User: A methionine at the very start of the target chain sits in the site where a 67-residue helical minibinder docks. The target is a DUF6985 domain-containing protein from Bacillota.

Target sequence: MNKQKIKIWGRSFDLPVMIKEYDNNGATDVQKDACSKMGDGSILWDSSKDGVEKYIIKNGLKENGIKEVDNIFKYVMPKSIYIPQTSKRTVGILCDYKFDKEHGLAIVFENEKYKKVGLEDIII

Starting binder: GEEIFDKALKETEKSKFTPQQKEDLKANIKFFLNEFEQNSAPEERKEVVDLFKTTHRKMIAIFKKRQ

Predicted structure:
């Protein structure tokens, strides 16, 4: 299975890449471009940190009186990369999410820029 | 091994999901079946199956929430 190395929030991962394909058509040029532009540098992936921490606090920690994230990996663990079939180059990092293990969490990047974070239904 | 993919395909066809949701589920199943068939090492096949189980379950949960 094809894997992509990333460094995100100070940790390195070798993540399997799942590409949305229909039968005999394979990956689109947009999907291939998204894959080739990922790289293994940290600048793109790290740009998500503030958004993900705010999401965790708003949707998971606020009820316990906690307003800060001391270790983001306690709540969000990257597991795979998902490349949807879209008009823009789109990459999702799919994560185990402490507060919703059934649905998981997705960090979405569009055209090599952080876009949004939410449950995995925002990209699946 | 490959029985999990055949079972998932049959369950998808019998399901009450929309035609588009069925197409997306089948596309995901076929992607992982292809990855399974391209890997001969048992540990690599186990990784493919484990990831499939997780992603398939999540897709089903997501699609049910949309109904």
């Amino acid at each position: 299975m094809n894997k992509q190395k990333i460094k995100i929030w100070g940790r390195s991962f070798d993540l399997p890449v799942m590409i949305k394909e229909y039968d005999n058509n394979g990956a689109t040029d947009v999907q291939k471009d998204a894959c080739s532009k990922m790289g293994d540098g940290s600048i793109l992936w790290d740009s998500s940190k503030d958004g993900v921490e705010k999401y965790i606090i708003k949707n998971g920690l606020k009820e316990n009186g906690i307003k800060e994230v001391d270790n983001i990996f306690k709540y969000v663990m990257p597991k795979s990369i998902y490349i949807p079939q879209t008009s823009k180059r789109t990459v999702g990092i799919l994560c185990d999410y402490k507060f919703d293990k059934e649905h998981g969490l997705a960090i979405v990047f569009e055209n090599e820029k952080y876009k949004k974070v939410g449950l995995e239904d925002i990209i699946i | 091994g490959e029985e999990i993919f055949d079972k998932a395909l049959k369950e998808t066809e019998k399901s009450k999901f929309t035609p588009q949701q069925k197409e997306d589920l089948k596309a995901n199943i076929k992607f992982f079946l292809n990855e399974f068939e391209q890997n001969s090492a048992p540990e690599e096949r186990k990784e493919v199956v484990d990831l499939f189980k997780t992603t398939h379950r999540k897709m089903i949960a997501i699609f049910k929430k949309r109904q």

How are the two arranged?

Model: The binder uses its second and third helices. Helix 2 runs from the target's M1 and M18 to the loop around Y22. Helix 3 crosses the same methionines and continues toward the target's D96, E120, D121 and I124. Every structure and binding outcome here is computed rather than measured. Each trial edits the best binder so far, called the parent.

User: The first trial is Q20H+F31I+F63L. The binder's F31 rests on the target's M1 and M18, while Q20 only grazes target Y22 and F63 target I124. Would you keep this variant or drop it?

Model: Drop it; predicted binding suffers badly. The variant has no reliable docked arrangement, so its contacts can't be read. F31 has the most contact to lose, which makes it a suspect, but the three edits can't be separated.

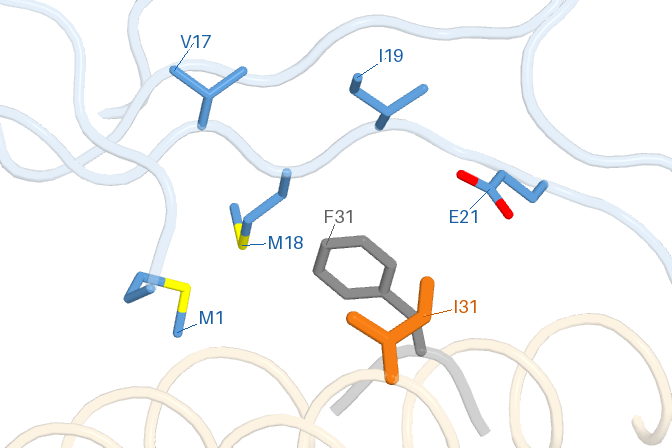
F31I is shown near the target's M1, M18 and I19, with the old side chain gray, the new one orange and target residues blue. Each close-up shows one of several predicted models, with close polar atoms joined by dashes; the text follows the consensus of the predictions, so the two can differ.

User: Would K58R help or hurt? This helix 3 lysine forms salt bridges with the target's D96 and E120 and lies against E120.

Model: It is predicted to help, and the variant becomes the parent. Arginine keeps both salt bridges, hydrogen-bonds to the backbone of target K101 and packs against target H103 and G104. Its broad, flat guanidinium group offers more hydrogen-bond donors than lysine's amine, which probably lets it engage the acids and the neighboring loop together.

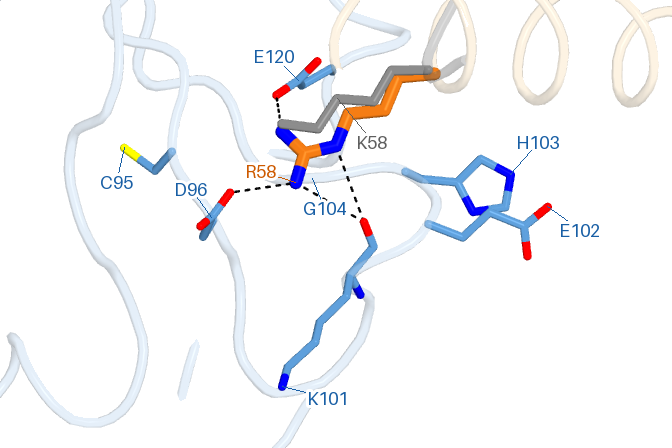
K58R is shown with the target's D96, K101, H103, G104 and E120.

User: How would F31L change the interaction? The phenylalanine, in helix 2, covers the target's M1 and M18.

Model: It would weaken it, by prediction, so F31 stays. Leucine touches M18 but not M1. The binder's V48 also loses target M1, and its L51 loses target M18. New hydrogen bonds elsewhere don't make up for this. The broad ring probably holds the packing around both methionines together in a way a smaller side chain can't.

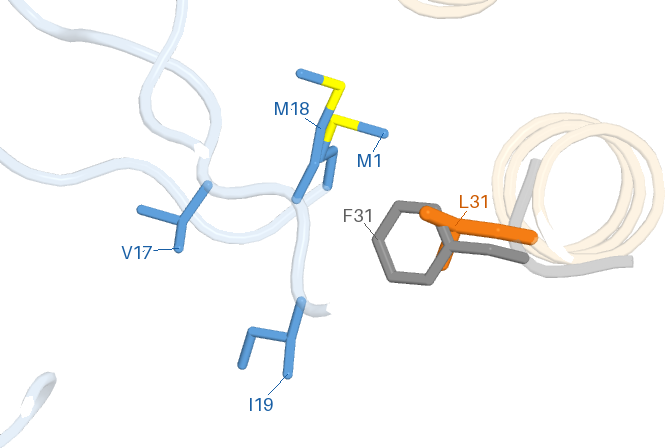
F31L is shown with the target's M1, V17, M18 and I19.

User: What is the expected outcome of E23A? The binder's E23 brushes the target's Y22, and in the starting design it lies near a like charge, target D23.

Model: Binding is likely comparable to the parent's, which stays. Alanine brushes Y22 just as lightly, and the binder's Q20 gains a hydrogen bond to that tyrosine. Removing the acid brings no clear benefit, suggesting that any repulsion at this edge is weak.

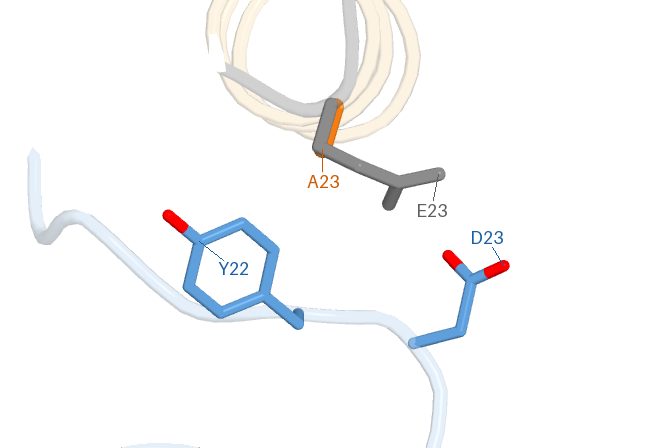
E23A is shown with the target's Y22 and D23.

User: Take R58E. The arginine pairs with the target's D96 and E120 and contacts its K101, H103 and G104. Keep or drop?

Model: Drop it; modelled binding is far worse, and the binder finds no dependable placement. Glutamate would bring a negative charge between two target acids, probably turning attraction into repulsion. As a lone edit, this shows how heavily the predicted interface depends on position 58.

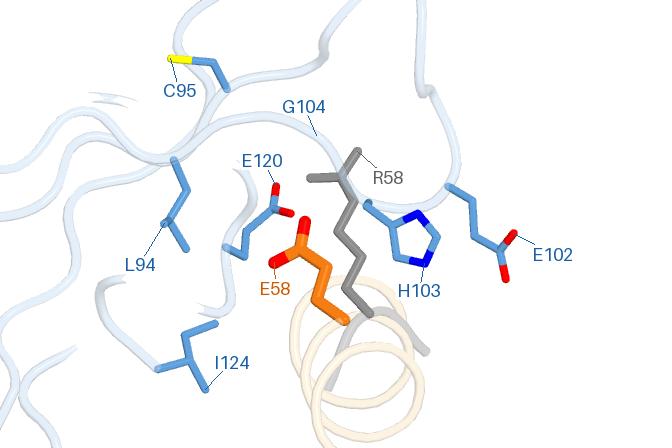
R58E is shown with the target's C95, H103, G104 and E120.

User: Would E35Q help or hurt? This helix 2 glutamate lies against the target's M1.

Model: Neither, really, in the prediction, and the parent is unchanged. Glutamine lies against M1 too, and the binder's L51 picks up target S80. The two side chains are nearly the same shape, so the contact seems not to need the charge.

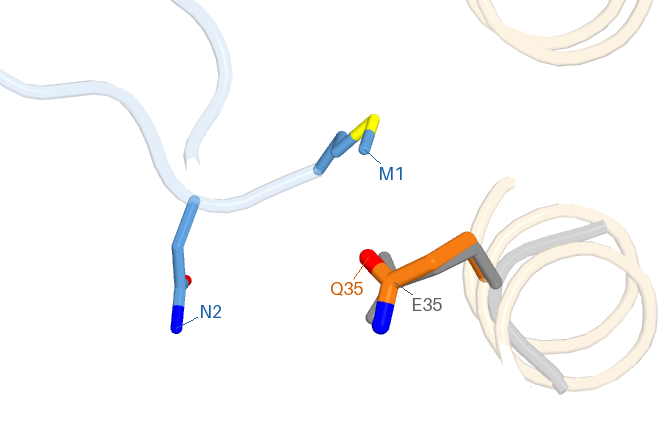
E35Q is shown with the target's M1 and N2.

User: How would A27L+R58K+R66I change things? The binder's A27 sits against target Y22, R58 bridges target D96 and E120, and R66 hydrogen-bonds to the backbone of target D121 and I124.

Model: It is expected to weaken binding greatly, so it is set aside. No trustworthy complex emerges. Lysine at 58 docks in the starting design, so that reversal alone is an unlikely explanation. Leucine may crowd Y22, and isoleucine's side chain can't make R66's hydrogen bonds, but neither edit is isolated.

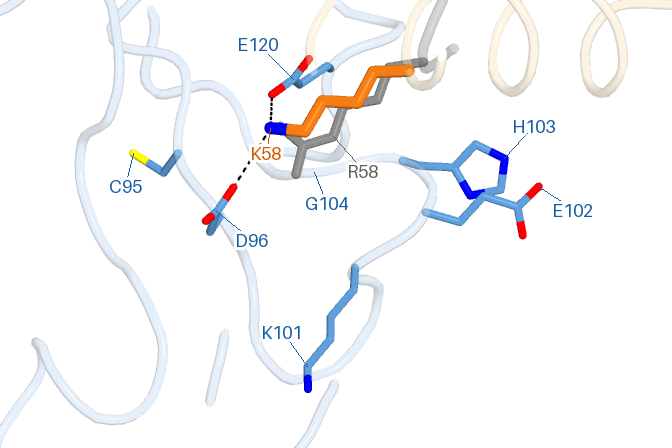
R58K is shown with the target's D96, K101, H103 and E120.

User: What should we expect from E35G+R58E+I62Q? The binder's E35 touches target M1, R58 pairs with target D96 and E120, and I62 nestles against target E120, D121 and I124.

Model: Binding is likely much impaired relative to the parent, which stays. The binder docks differently: G35 skims target M77, E58 skims target K74, and Q62 has no lasting partner. R58E is very damaging by itself and could account for this, so little can be learned about the other two edits.

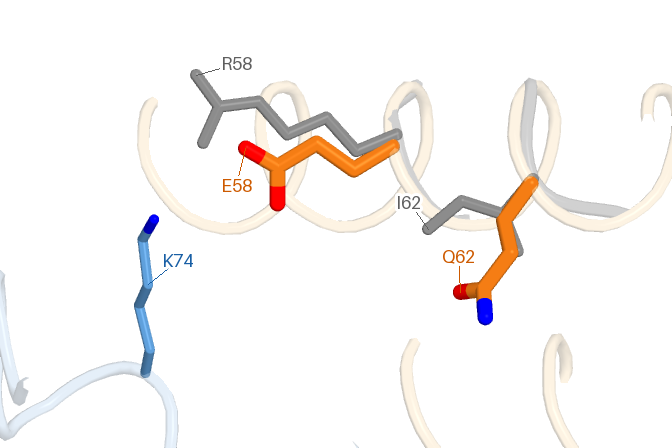
R58E and I62Q are shown near the target's K74, with the old binder laid onto the new pose.

User: Would you keep or drop F32Y? Like its neighbor F31, the binder's F32 rests on the target's M1 and M18.

Model: Drop it; computed binding suffers. Tyrosine still touches both methionines, but the binder's F31 loses M1, and its L51 and T55 lose M18. The added hydroxyl may need room or a polar partner that this greasy patch lacks, displacing the surrounding side chains.

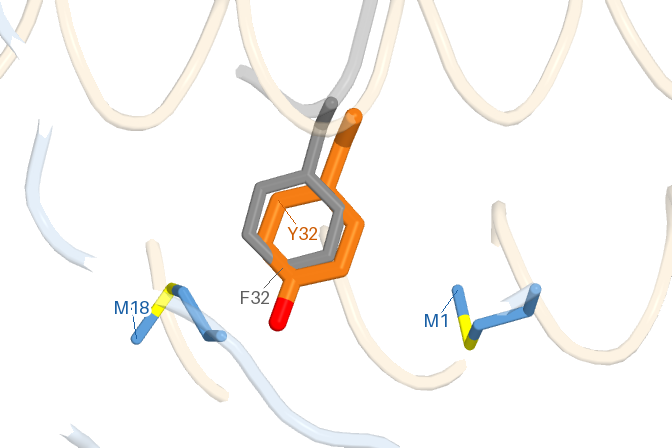
F32Y is shown with the target's M1 and M18.

User: Would I62V help or hurt? The isoleucine, late in helix 3, fits against the target's E120, D121 and I124.

Model: The prediction is that it hurts, so I62 stays. Valine keeps only D121, although the binder's R58 gains a hydrogen bond to the backbone of target C95. Being one carbon shorter, valine probably can't fill the space between the target's short acidic helix and its terminal isoleucine.

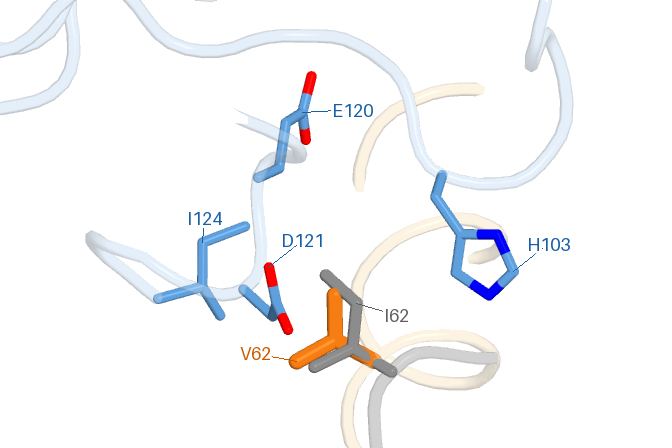
I62V is shown with the target's E120, D121 and I124.

User: How would E35I+E47Y+R58Y affect the interaction? The binder's E35 lies on target M1, E47 forms a salt bridge with target K3, and R58 does so with target D96 and E120.

Model: It would weaken it sharply in the model, and the parent stands. The variant can't be placed with any certainty. Neither tyrosine can form the salt bridges of the residue it replaces. Losing the positive charge at 58 is a plausible cause, though the other edits may contribute.

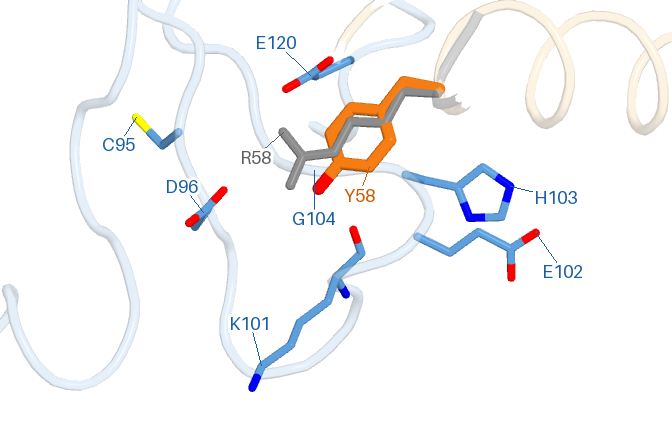
R58Y is shown with the target's D96, H103 and E120, the variant being laid onto the earlier design's pose.

User: What is the expected outcome of I62L, again replacing the isoleucine that meets the target's E120, D121 and I124?

Model: Binding is likely impaired, and the edit is not carried forward. Leucine keeps E120 and D121 but trades I124 for target H103. It has the same size as isoleucine and branches farther from the backbone, so shape seems to matter. Both leucine and valine, as lone edits, lose I124.

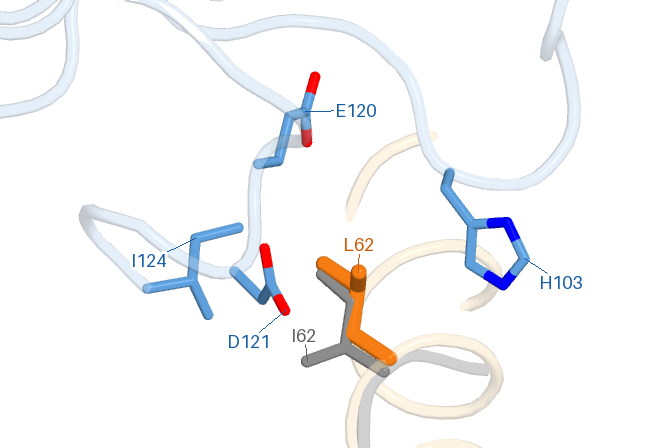
I62L is shown with the target's H103, E120, D121 and I124.

User: Keep or drop F32I, which replaces the ring lying on the target's M1 and M18?

Model: Either way; predicted binding hardly shifts, so the parent stays. Isoleucine makes no persistent target contact. The binder's F31 leaves target M1 and gains target E21, while Q20 and R58 add hydrogen bonds to target Y22 and the C95 backbone. These may compensate. Position 32 apparently copes better with a smaller nonpolar residue than with a larger, more polar ring.

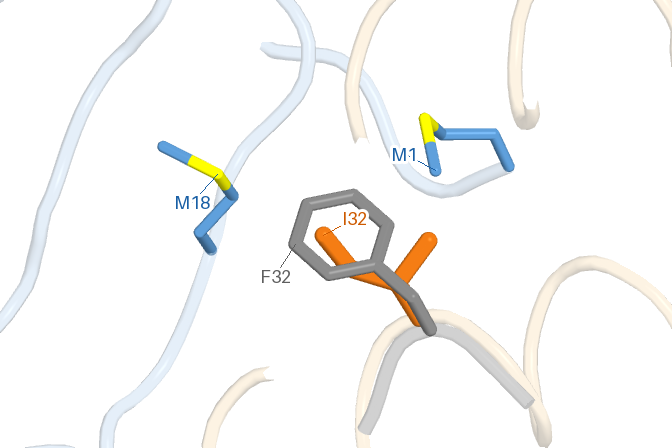
F32I is shown with the target's M1 and M18.

User: Would F32M+T55M+I62V help or hurt? The binder's F32 touches target M1 and M18, T55 touches target M18, and I62 meets target E120, D121 and I124.

Model: Neither, really; computed binding is about level, and the parent remains. M32 keeps target M1, and V62 touches target D121 and I124. The binder's long, flexible M55 spreads across target M18, Y82, L94 and I124. Since I62V alone is unfavorable, something here seems to offset it, perhaps the wider packing at 55, though that edit isn't tested alone.

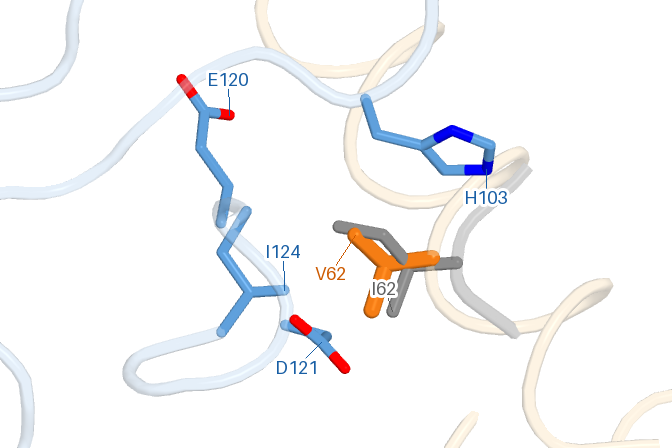
I62V is shown with the target's H103, E120, D121 and I124.

User: How would E47M change the interaction? This helix 3 glutamate forms a salt bridge with the target's K3.

Model: It likely wouldn't change predicted binding, so E47 stays. Methionine gives up the salt bridge and leans on target M1 instead. A salt bridge at the rim competes with water and is often worth little, so a nonpolar contact may be an even trade.

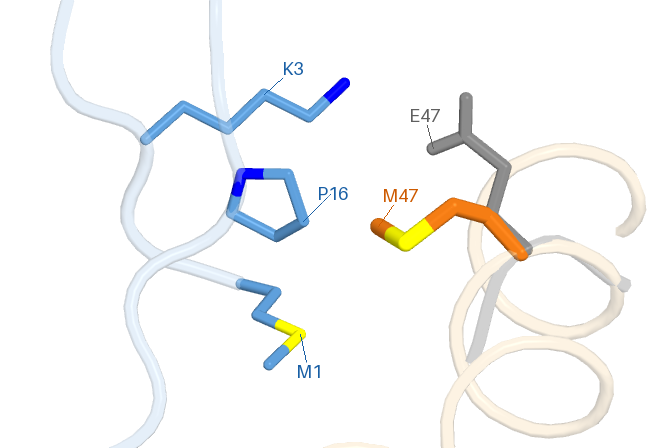
E47M is shown with the target's M1, K3 and P16.

User: What should we expect from I60V? The binder's I60 is in helix 3 and has no regular contact with the target.

Model: Binding is likely comparable, leaving the parent as it is. Valine doesn't reach the target either, and trimming a carbon away from the interface presumably leaves the binding face intact.

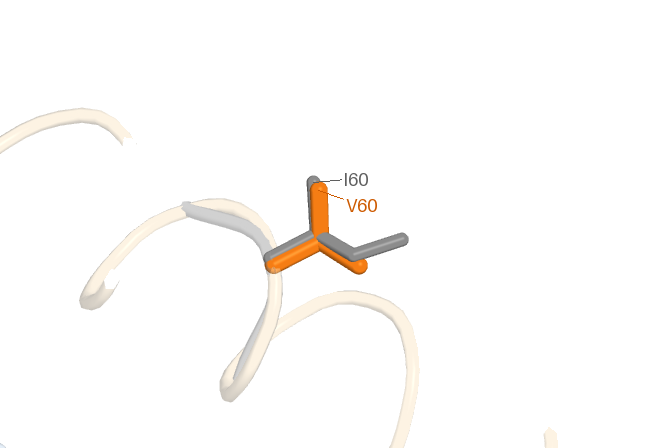
I60V is shown, with no target residue close enough to be drawn.

User: Would you keep or drop N34R+V48I+T55H? The binder's N34, in helix 2, has no stable target partner. In helix 3, V48 touches target M1 and T55 touches target M18.

Model: Keep it; predicted binding improves, and this becomes the parent. R34 forms a salt bridge with target E21 and a hydrogen bond to the backbone of target D23. I48 stays on target M1, and H55 spans target M18 and I124. The binder's F31 also gains target E21, and R58 the target C95 backbone. A long cation suits that acidic loop, and larger side chains may fill gaps beside the methionines, but no one edit can take the credit.

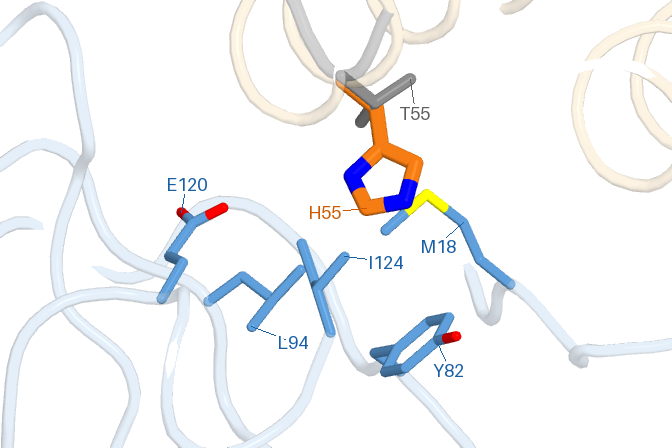
T55H is shown with the target's M18, Y82, L94 and I124.

User: Would E47M+A61F+I62T help or hurt? The binder's E47 pairs with target K3, A61 touches target E102, and I62 fits against target E120, D121 and I124.

Model: It is predicted to hurt, so the parent stays. M47 lies on target M1 and K3, F61 still touches target E102, and T62 keeps only target D121. The binder's K65 gains a salt bridge with D121, while its F32 loses target M1. The small, polar threonine is a likely culprit given the other results at 62, but A61F could share the blame.

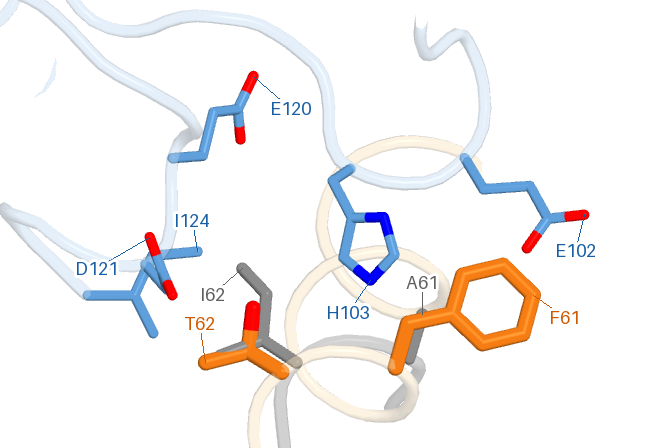
I62T and A61F are shown with the target's E102, E120, D121 and I124.

User: Which design is best overall?

Model: The one carrying N34R+V48I+T55H+K58R. It is predicted to bind far better than the starting design, with a confidently modelled interface.

Final binder: GEEIFDKALKETEKSKFTPQQKEDLKANIKFFLREFEQNSAPEERKEIVDLFKTHHRRMIAIFKKRQ

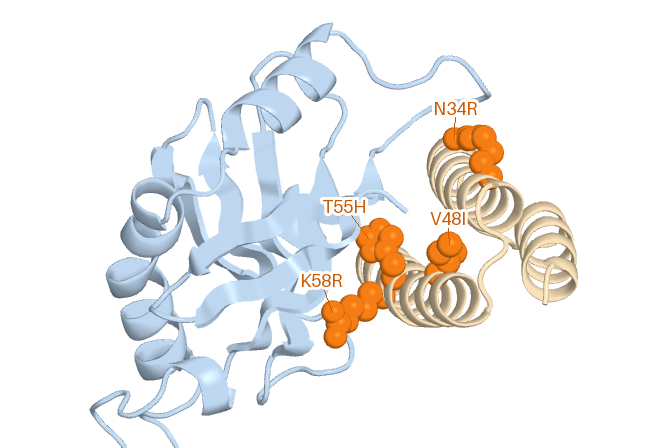
The whole final complex is shown with the target pale blue, the binder pale orange and the side chains that differ from the start as orange spheres.

User: So what does this target want from a binder?

Model: The predictions favor a positive side chain at binder position 58, arginine over lysine, to meet the target's D96 and E120 and the adjacent loop. They favor isoleucine at 62, against target E120, D121 and I124, and nonpolar cover for target M1 and M18, with phenylalanine at 31 supported by L51. Arginine at 34 facing target E21, isoleucine at 48 and histidine at 55 are favored as a set.

The binder's D24, paired with target K20, and R66, bonded to the target's backbone, persist in the final model, though neither is tested alone. Binder positions 23, 35, 47 and 60 tolerate the single edits tried, and 32 accepts isoleucine. The predictions argue against leucine at 31, tyrosine at 32, valine or leucine at 62 and, most strongly, a negative charge at 58.